The starting design is a helical minibinder of 64 residues that lays its second and third helices against its target, a 3CxxC-type domain-containing protein from Protostomia.

Target sequence: MIGMEAVWYGEFLRLFQRYPQRWHLIPSGSRPGGNHWEEFRDGAKVRFCCQDCGHGWTSMKGRVMFWFFLDVFLSEGWILFQLFGQRCLKCNTNQFENAMWYPEEVVKVMTNVCNRMAEVYYGFPQCPQRSARRPGRPRNPHNRDLCQACFEGVCNER

Starting design: MTREEKLLEKYGFYAIYLIEFYEEYKRTGSKYALDMFMFLIEALDGTDDIIDEKSADKFFKKFS

Computed backbone of the complex, before any changes:
């Protein structure tokens, strides 16, 4: 059960069915090659739990990256996405745990990427990006050494 | 309606993960599976009343 992709796919189906081209949502471990991909990043409060020791923690630094492209000649739209993880503070392992996303944050993120895609390819008006839906004050400062997004240079300083 | 159908109606695709984590927990006693199940109930229903095995079992009984 990696990254709970079925939840993301469910929101994708709800939001992307109304467009003329067939759109696809695909998990990816990296940025796709080429210069034609539009990038979109977002973030939210997420929960982690270590698969090794069961230690759980909440982070305001849940991160996701999207790459999307509409191929007008093939009438196919492609959305690749990567969910970023964090390592367990209590374990001495190099494994990034997968984030658990709250339902309203998945809805928010998928709405944001859909609005951006619609602006880019379908001429819809620019919409302000919706902010994170769940507030939080983590007890510990964000540990950049444990954060995959920071390691890969996609973690915003906000 | 089956339990699975009731859960899908109420929680959408999150129901898949609720069922999988609960069944993994019952099968293996996995602390990870229980923690993930407890997180999902909090996230979906907004309650922290699910804090242990008994309350998790009681939650699923409502859909049987």
């Amino acid at each position: 059960m990696i990254g709970m992709e079925a939840v993301w796919y469910g929101e994708f189906l709800r939001l992307f069915q109304r467009y003329p081209q067939r759109w696809h949502l695909i998990p990816s471990g990296s940025r796709p090659g080429g210069n034609h991909w539009e990038e979109f990043r977002d973030g939210a409060k997420v929960r982690f739990c270590c698969q090794d020791c069961g230690h759980g923690w909440t982070s305001m630094k849940g991160r996701v990256m999207f790459w999307f492209f509409l191929d007008v000649f093939l009438s196919e739209g492609w959305i690749l996405f990567q969910l970023f993880g964090q390592r367990c503070l209590k374990c001495n392992t190099n494994q990034f745990e997968n984030a658990m996303w709250y339902p309203e944050e998945v809805v928010k993120v998928m709405t944001n990427v859909c609005n951006r895609m619609a602006e880019v390819y379908y001429g819809f008006p620019q919409c302000p990006q919706r902010s994170a839906r769940r507030p939080g004050r983590p007890r510990n400062p964000h540990n950049r050494d444990l954060c995959q997004a920071c390691f890969e240079g996609v973690c915003n300083e906000r | 309606m089956t339990r699975e159908e009731k859960l899908l109606e109420k929680y959408g695709f999150y129901a898949i993960y609720l069922i999988e984590f609960y069944e993994e927990y019952k099968r293996t006693g996995s602390k990870y599976a229980l923690d993930m199940f407890m997180f999902l109930i909090e996230a979906l229903d907004g309650t922290d009343d699910i804090i242990d095995e008994k309350s998790a079992d009681k939650f699923f009984k409502k859909f049987s």

On binder helix 2, F13, Y14 and Y17 cover the target's N-terminal stretch around M4, A6 and V7. On binder helix 3, Y32, D35 and M36 gather around target C49, F39 lies against target R47, M100 and Y102, and E42 and A43 meet target R134.

Every structure here, and every gain, loss or lack of change, is computed rather than measured. Each mutant is made from and compared with the template, the best design so far. Substitutions always name binder residues.

How do F39V and A43D change predicted affinity for the target?

Result: They are predicted to lower it. In the template, F39 and A43 both touch target Y102, and the backbone of A43 hydrogen-bonds to target R134. The mutant cannot be placed reliably on the target. Valine may leave the ring's space unfilled, or aspartate may bring charge into a tight spot.

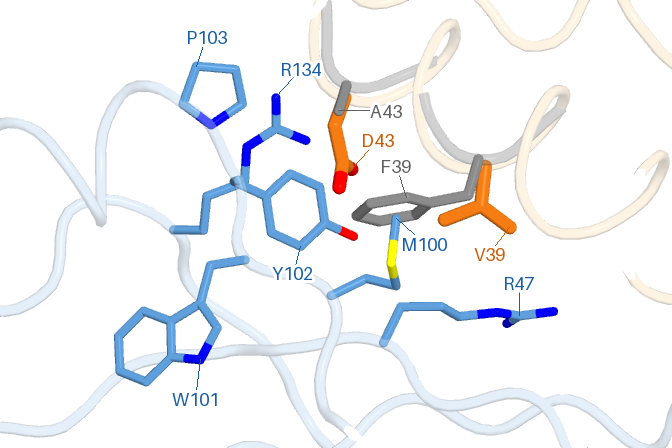
A43D and F39V, laid onto the template's pose near target R47, M100, Y102 and R134, with old side chains gray, new ones orange and target residues blue. These views use one predicted model apiece and draw its polar contacts as dashes; only those that persist from model to model count as bonds in the text.

Is the E23K and K31P mutant predicted to bind less well than the template?

Result: No; better binding is predicted, and it becomes the template. Position 23 has no lasting contact in either form. Proline only grazes target G54, where K31 rested, and binder F21 and L44 lose touch with target M1 and P103, respectively. These contacts do not explain the gain, though proline may suit the beginning of helix 3.

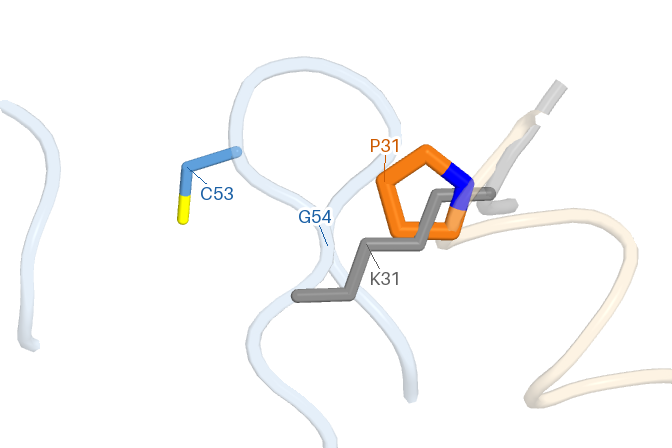
K31P beside target C53 and G54.

Could you say whether the binder is expected to attach better after Y17I and F39A?

Result: No, it is predicted to attach far less well. Y17 lies over target M4, A6 and V7 and hydrogen-bonds to the A6 backbone, while F39 spans target R47 and M100 through Y102. The mutant finds no dependable position, plausibly because both binding helices lose a broad ring.

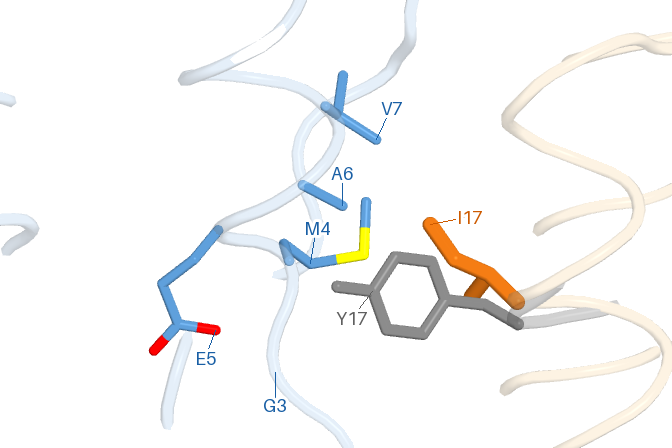
Y17I beside target M4, E5, A6 and V7.

What do Y17H and D35N do to computed affinity?

Result: They probably lower it, according to the prediction, and the mutant's placement is uncertain. Histidine may be too short to reach the target A6 backbone as Y17 does. Neutral asparagine also cannot keep the salt bridge that D35 makes with target R47 in this template.

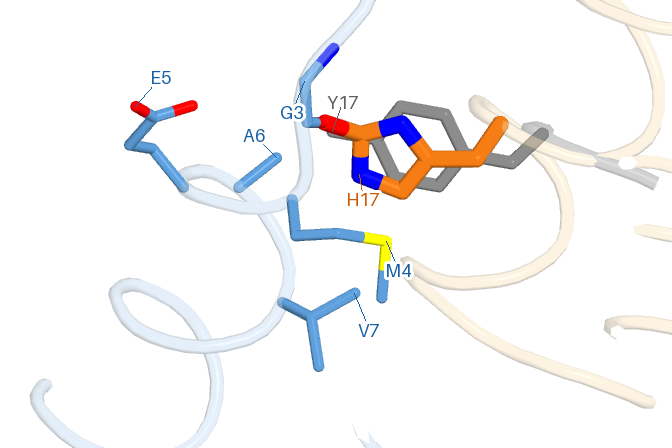
Y17H with target residues G3 through V7.

Is the D35E mutant expected to bind less well than the template?

Result: No, comparable binding is expected, and the template stays. Glutamate keeps both the salt bridge to target R47 and the contact with target C49, so either acid seems to serve. Nearby, binder M36 leaves C49, and binder A43 gains contact with target P103 but loses its hydrogen bond to target R134.

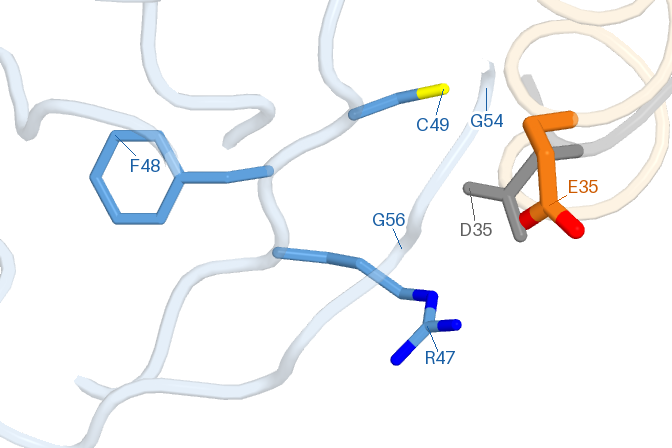
D35E near target R47, F48 and C49.

Does the modelled binder attach better after Y14S and D35Y?

Result: No, its modelled attachment is weaker, with no trustworthy pose. Y14 sits among target M4, V7 and P103 and hydrogen-bonds to the backbone of target W101. Serine keeps a hydroxyl but presumably lacks the reach, while tyrosine at 35 gives up the charge that pairs with target R47.

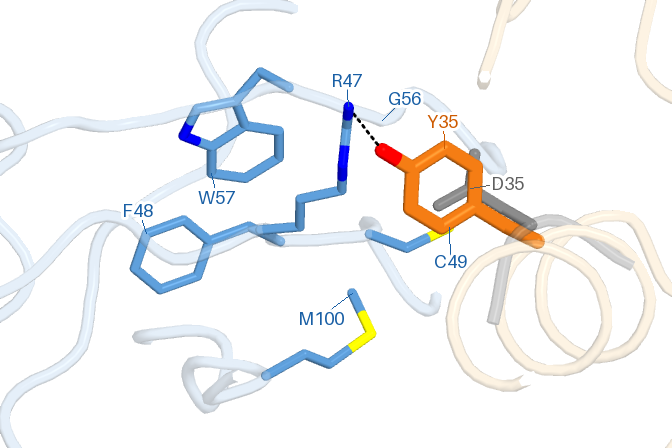
D35Y near target R47, C49, W57 and M100.

How do Y14N and L40F change computed affinity?

Result: They are predicted to lower it sharply, leaving the binding position unresolved. Asparagine is probably too small and polar to replace the Y14 ring between target V7 and P103. L40 has no steady contact in this template, but a bulkier residue there could also disturb the fit.

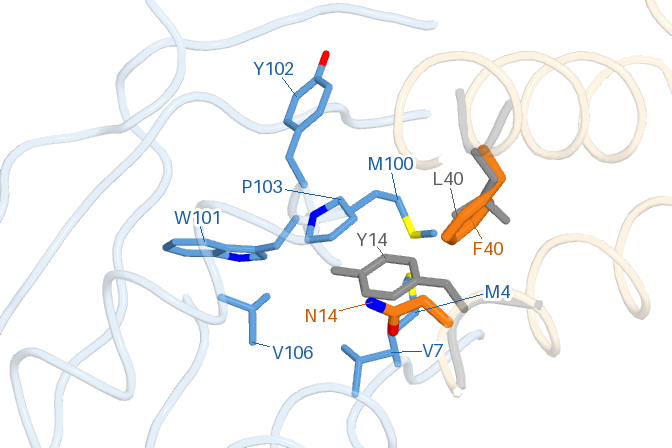
Y14N and L40F, laid onto the template's pose near target M4, V7, M100, W101 and P103.

Would weaker binding be expected from the F39Y and A43L mutant?

Result: Yes, much weaker binding is predicted, and no reliable complex emerges. Both original residues lie against target Y102, and both substitutions add bulk. Crowding is a reasonable inference, although the new hydroxyl cannot be judged apart from the leucine.

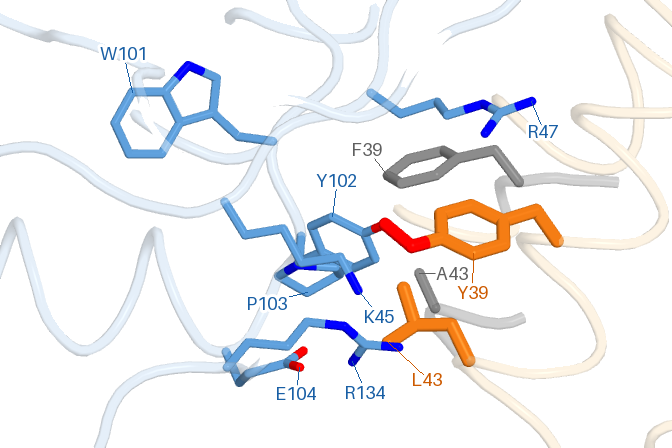
F39Y and A43L among target R47, W101, Y102, P103 and R134.

Can you tell whether Y14N and F39L are expected to make the binder attach better?

Result: It is predicted to attach far less well and cannot be positioned with confidence. Y14 and F39 both engage the target loop around W101. Leucine stays hydrophobic but lacks a flat face, and asparagine is much shorter than tyrosine, so that loop may lose support from both helices.

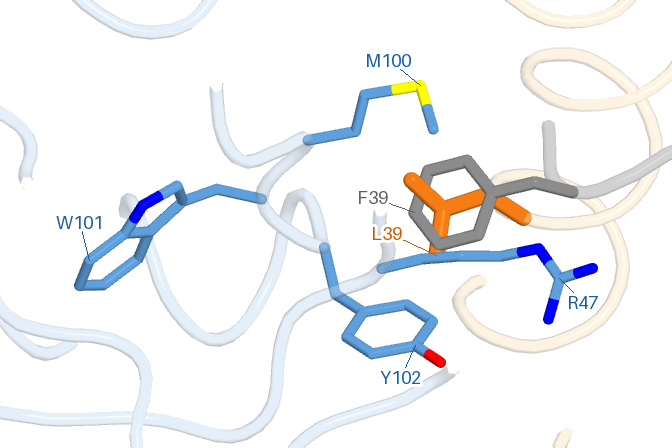
F39L beside target R47, M100, W101 and Y102.

How does A43Y alone change predicted affinity?

Result: Computed affinity falls steeply, and here a single substitution is responsible. Alanine nestles against target Y102, with its backbone close enough to bond to target R134. The mutant has no clear pose, but a large ring would plausibly prevent so close an approach.

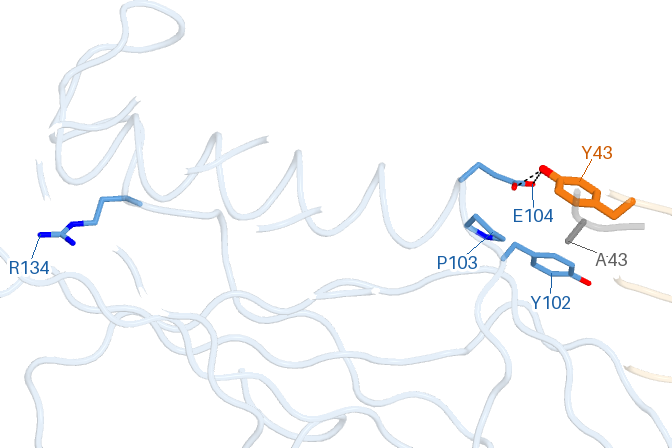
A43Y near target Y102, P103, E104 and R134.

Would the F13N and A56V mutant be expected to bind less well than the template?

Result: No; better binding is expected, and both substitutions carry forward. F13 rests on target A6, V7 and G10. Asparagine gives up G10, keeps the others and adds a hydrogen bond to the A6 backbone. That bond may help, but V56, away from the target on helix 4, could contribute through the fold.

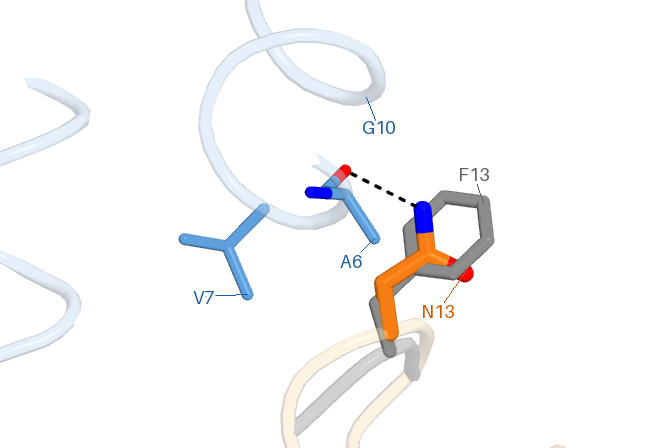
F13N beside target A6, V7 and G10.

After M38S and K61N, does the modelled binder attach better than before?

Result: Yes, it is predicted to attach better, and this mutant becomes the template. Neither position steadily touches the target, before or after. Elsewhere, binder E20 and F21 pick up target M1, while binder Y14 loses a hydrogen bond to the backbone of target Y102 and binder E42 stops packing against that residue. These mixed shifts offer no clear explanation.

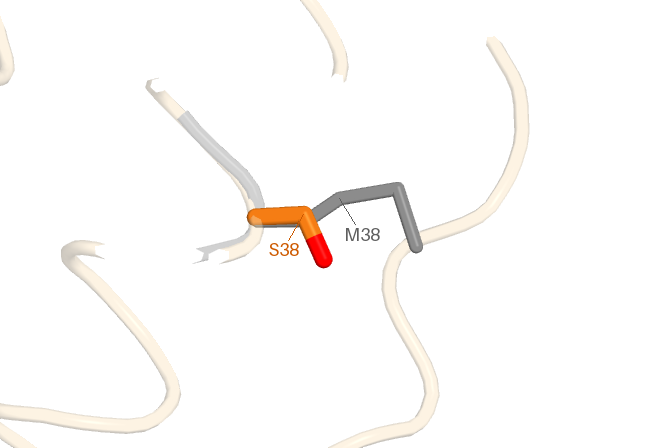
M38S, with no target residue close enough to be drawn.

What happens to computed affinity with Y17L and M36V?

Result: It is predicted to drop greatly, with no settled placement. Leucine cannot reproduce the hydrogen bonds from Y17 to the backbone of target E5 and A6. Valine, short and less suited to helices, may also fail to span target C49 and M100 as M36 does.

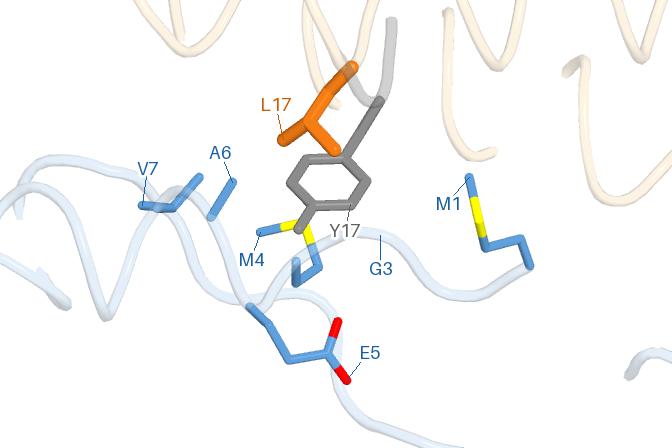
Y17L near target M1, M4, E5, A6 and V7.

Is the Y14W and F21Y mutant predicted to bind less well?

Result: Yes, far weaker binding is predicted. Tryptophan keeps target M4, V7 and P103 and spreads onto W101, Y102 and V106, but the hydrogen bond to the W101 backbone disappears. Y21 only brushes target M1 and M100, against which F21 rests. Broader contact at 14 apparently does not make up for what the pair gives away.

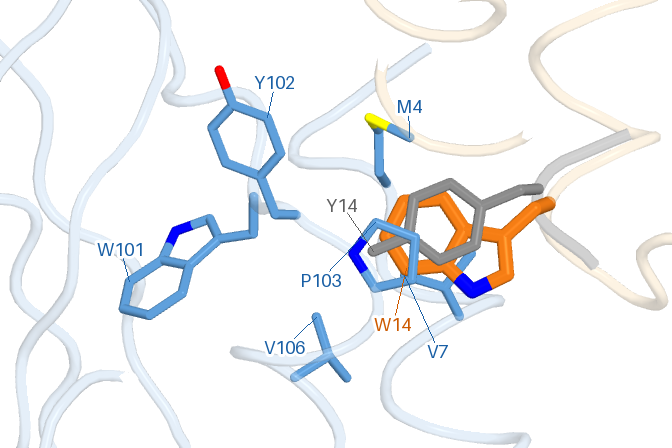
Y14W among target M4, V7, W101, Y102, P103 and V106.

Could you say whether predicted attachment improves with Y14N and Y32H?

Result: No, modelled attachment is far weaker. N14 retains only target P103, losing M4, V7 and the bond to W101, and binder E42 loses a hydrogen bond to target Y102. H32 meets target C49 and Q51 just as tyrosine does, which makes position 14 the likelier cause.

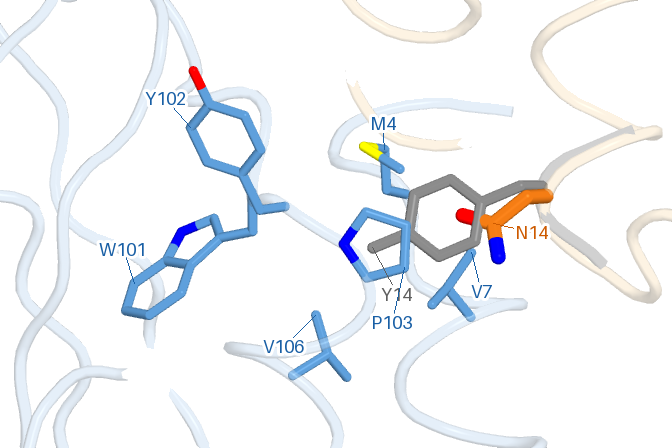
Y14N beside target M4, V7, W101 and P103.

How do Y14N and D35R change computed affinity?

Result: They are predicted to lower it greatly, and the mutant's position is undetermined. Besides removing the Y14 ring and its bond to target W101, this pair puts a positive charge where D35 pairs with target R47. Repulsion may add to the loss.

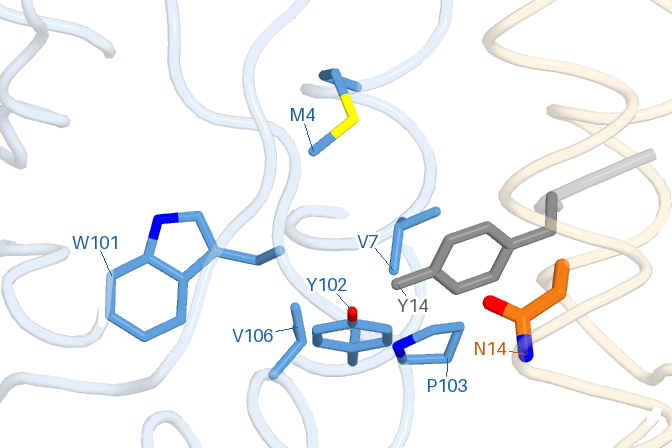
Y14N with target M4, V7 and W101 through P103.

Should weaker binding be expected from the N13Y and L44V mutant?

Result: No, comparable binding is predicted, so the template is kept. Tyrosine loses the hydrogen bond to target A6 but regains target G10, while valine only skims target P103, which L44 leans on. Position 13 seems to accept a ring or an amide, unless the substitutions offset each other.

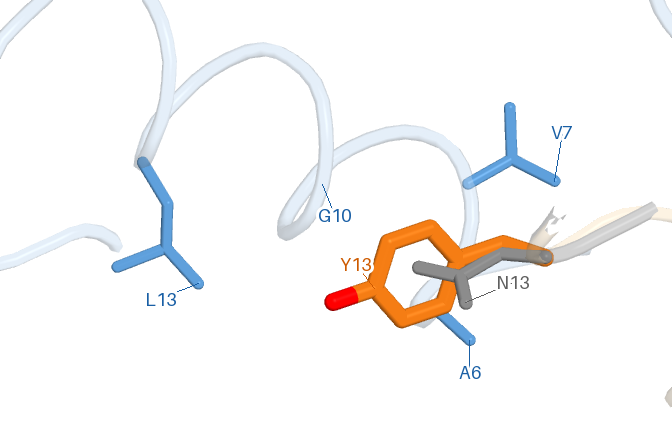
N13Y near target A6, V7, G10 and L13.

Is the binder expected to attach better with Y17L and A43L?

Result: No, it is predicted to attach much less well, without a dependable pose. Leucine at 17 lacks the hydroxyl that reaches the backbone of target E5 and A6. Leucine at 43 may crowd target Y102, in keeping with A43Y.

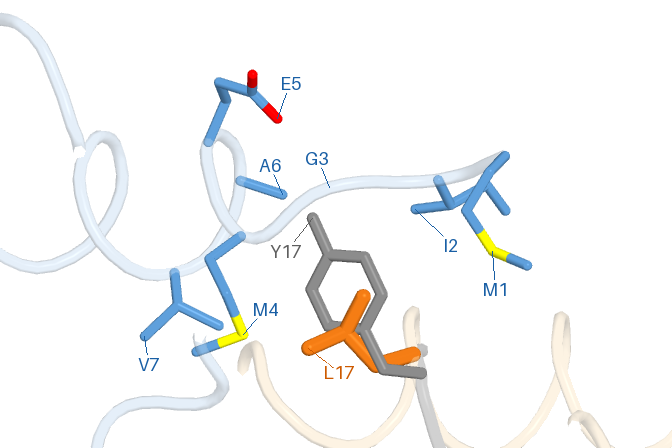
Y17L with target residues M1 through V7.

How does F60W change computed affinity for the target?

Result: It is predicted to raise it, and the substitution is kept. Neither ring on helix 4 makes lasting contact with the target, and binder F21 loses its contact with target M1. The interface does not explain the gain; tryptophan may improve the binder's own packing.

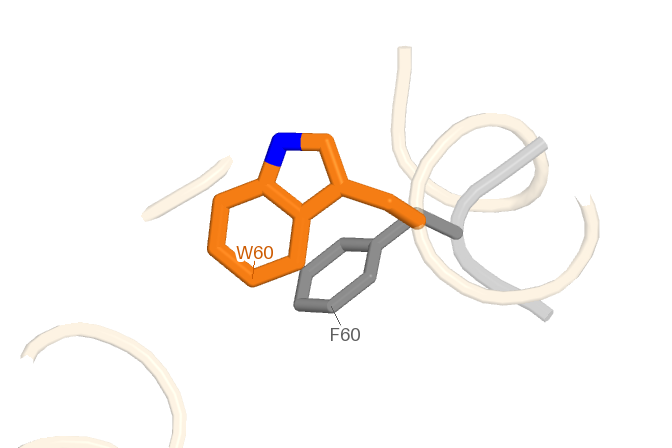
F60W, with no target residue near enough to be drawn.

This mutant is the best design overall, carrying F13N, E23K, K31P, M38S, A56V, F60W and K61N. It is predicted to bind far better than the starting design, and its interface is modelled with confidence.

Final design: MTREEKLLEKYGNYAIYLIEFYKEYKRTGSPYALDMFSFLIEALDGTDDIIDEKSVDKFWNKFS

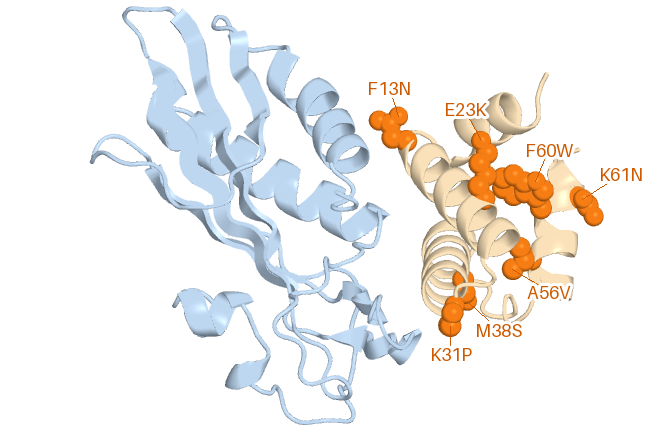
The whole final complex, with the target pale blue, the binder pale orange and side chains that differ from the start as orange spheres.

What, then, does this target want from a binder? On helix 2, the predictions favor tyrosines at 14 and 17, whose rings cover target M4 and V7 while their hydroxyls can reach the target backbone, at W101 for Y14 and at E5 and A6 for Y17. On helix 3, they favor an acid at 35 facing target R47, phenylalanine at 39 against target M100 through Y102, and a small alanine at 43. Binder Y32 and M36 cover target C49, and binder E42, never varied, pairs with target R134.

The predictions disfavor bulk at 43, removal of the acid at 35, and every replacement tried at 14, 17 and 39, even aromatic ones. Of these warnings, only the one at 43 rests on a lone substitution; the others are inferred from pairs. Position 13 appears more tolerant, and the other retained substitutions lie at the rim of the interface or outside it. The predictions therefore favor preserving the central rings, the acid and the alanine, and seeking gains in the structure around them.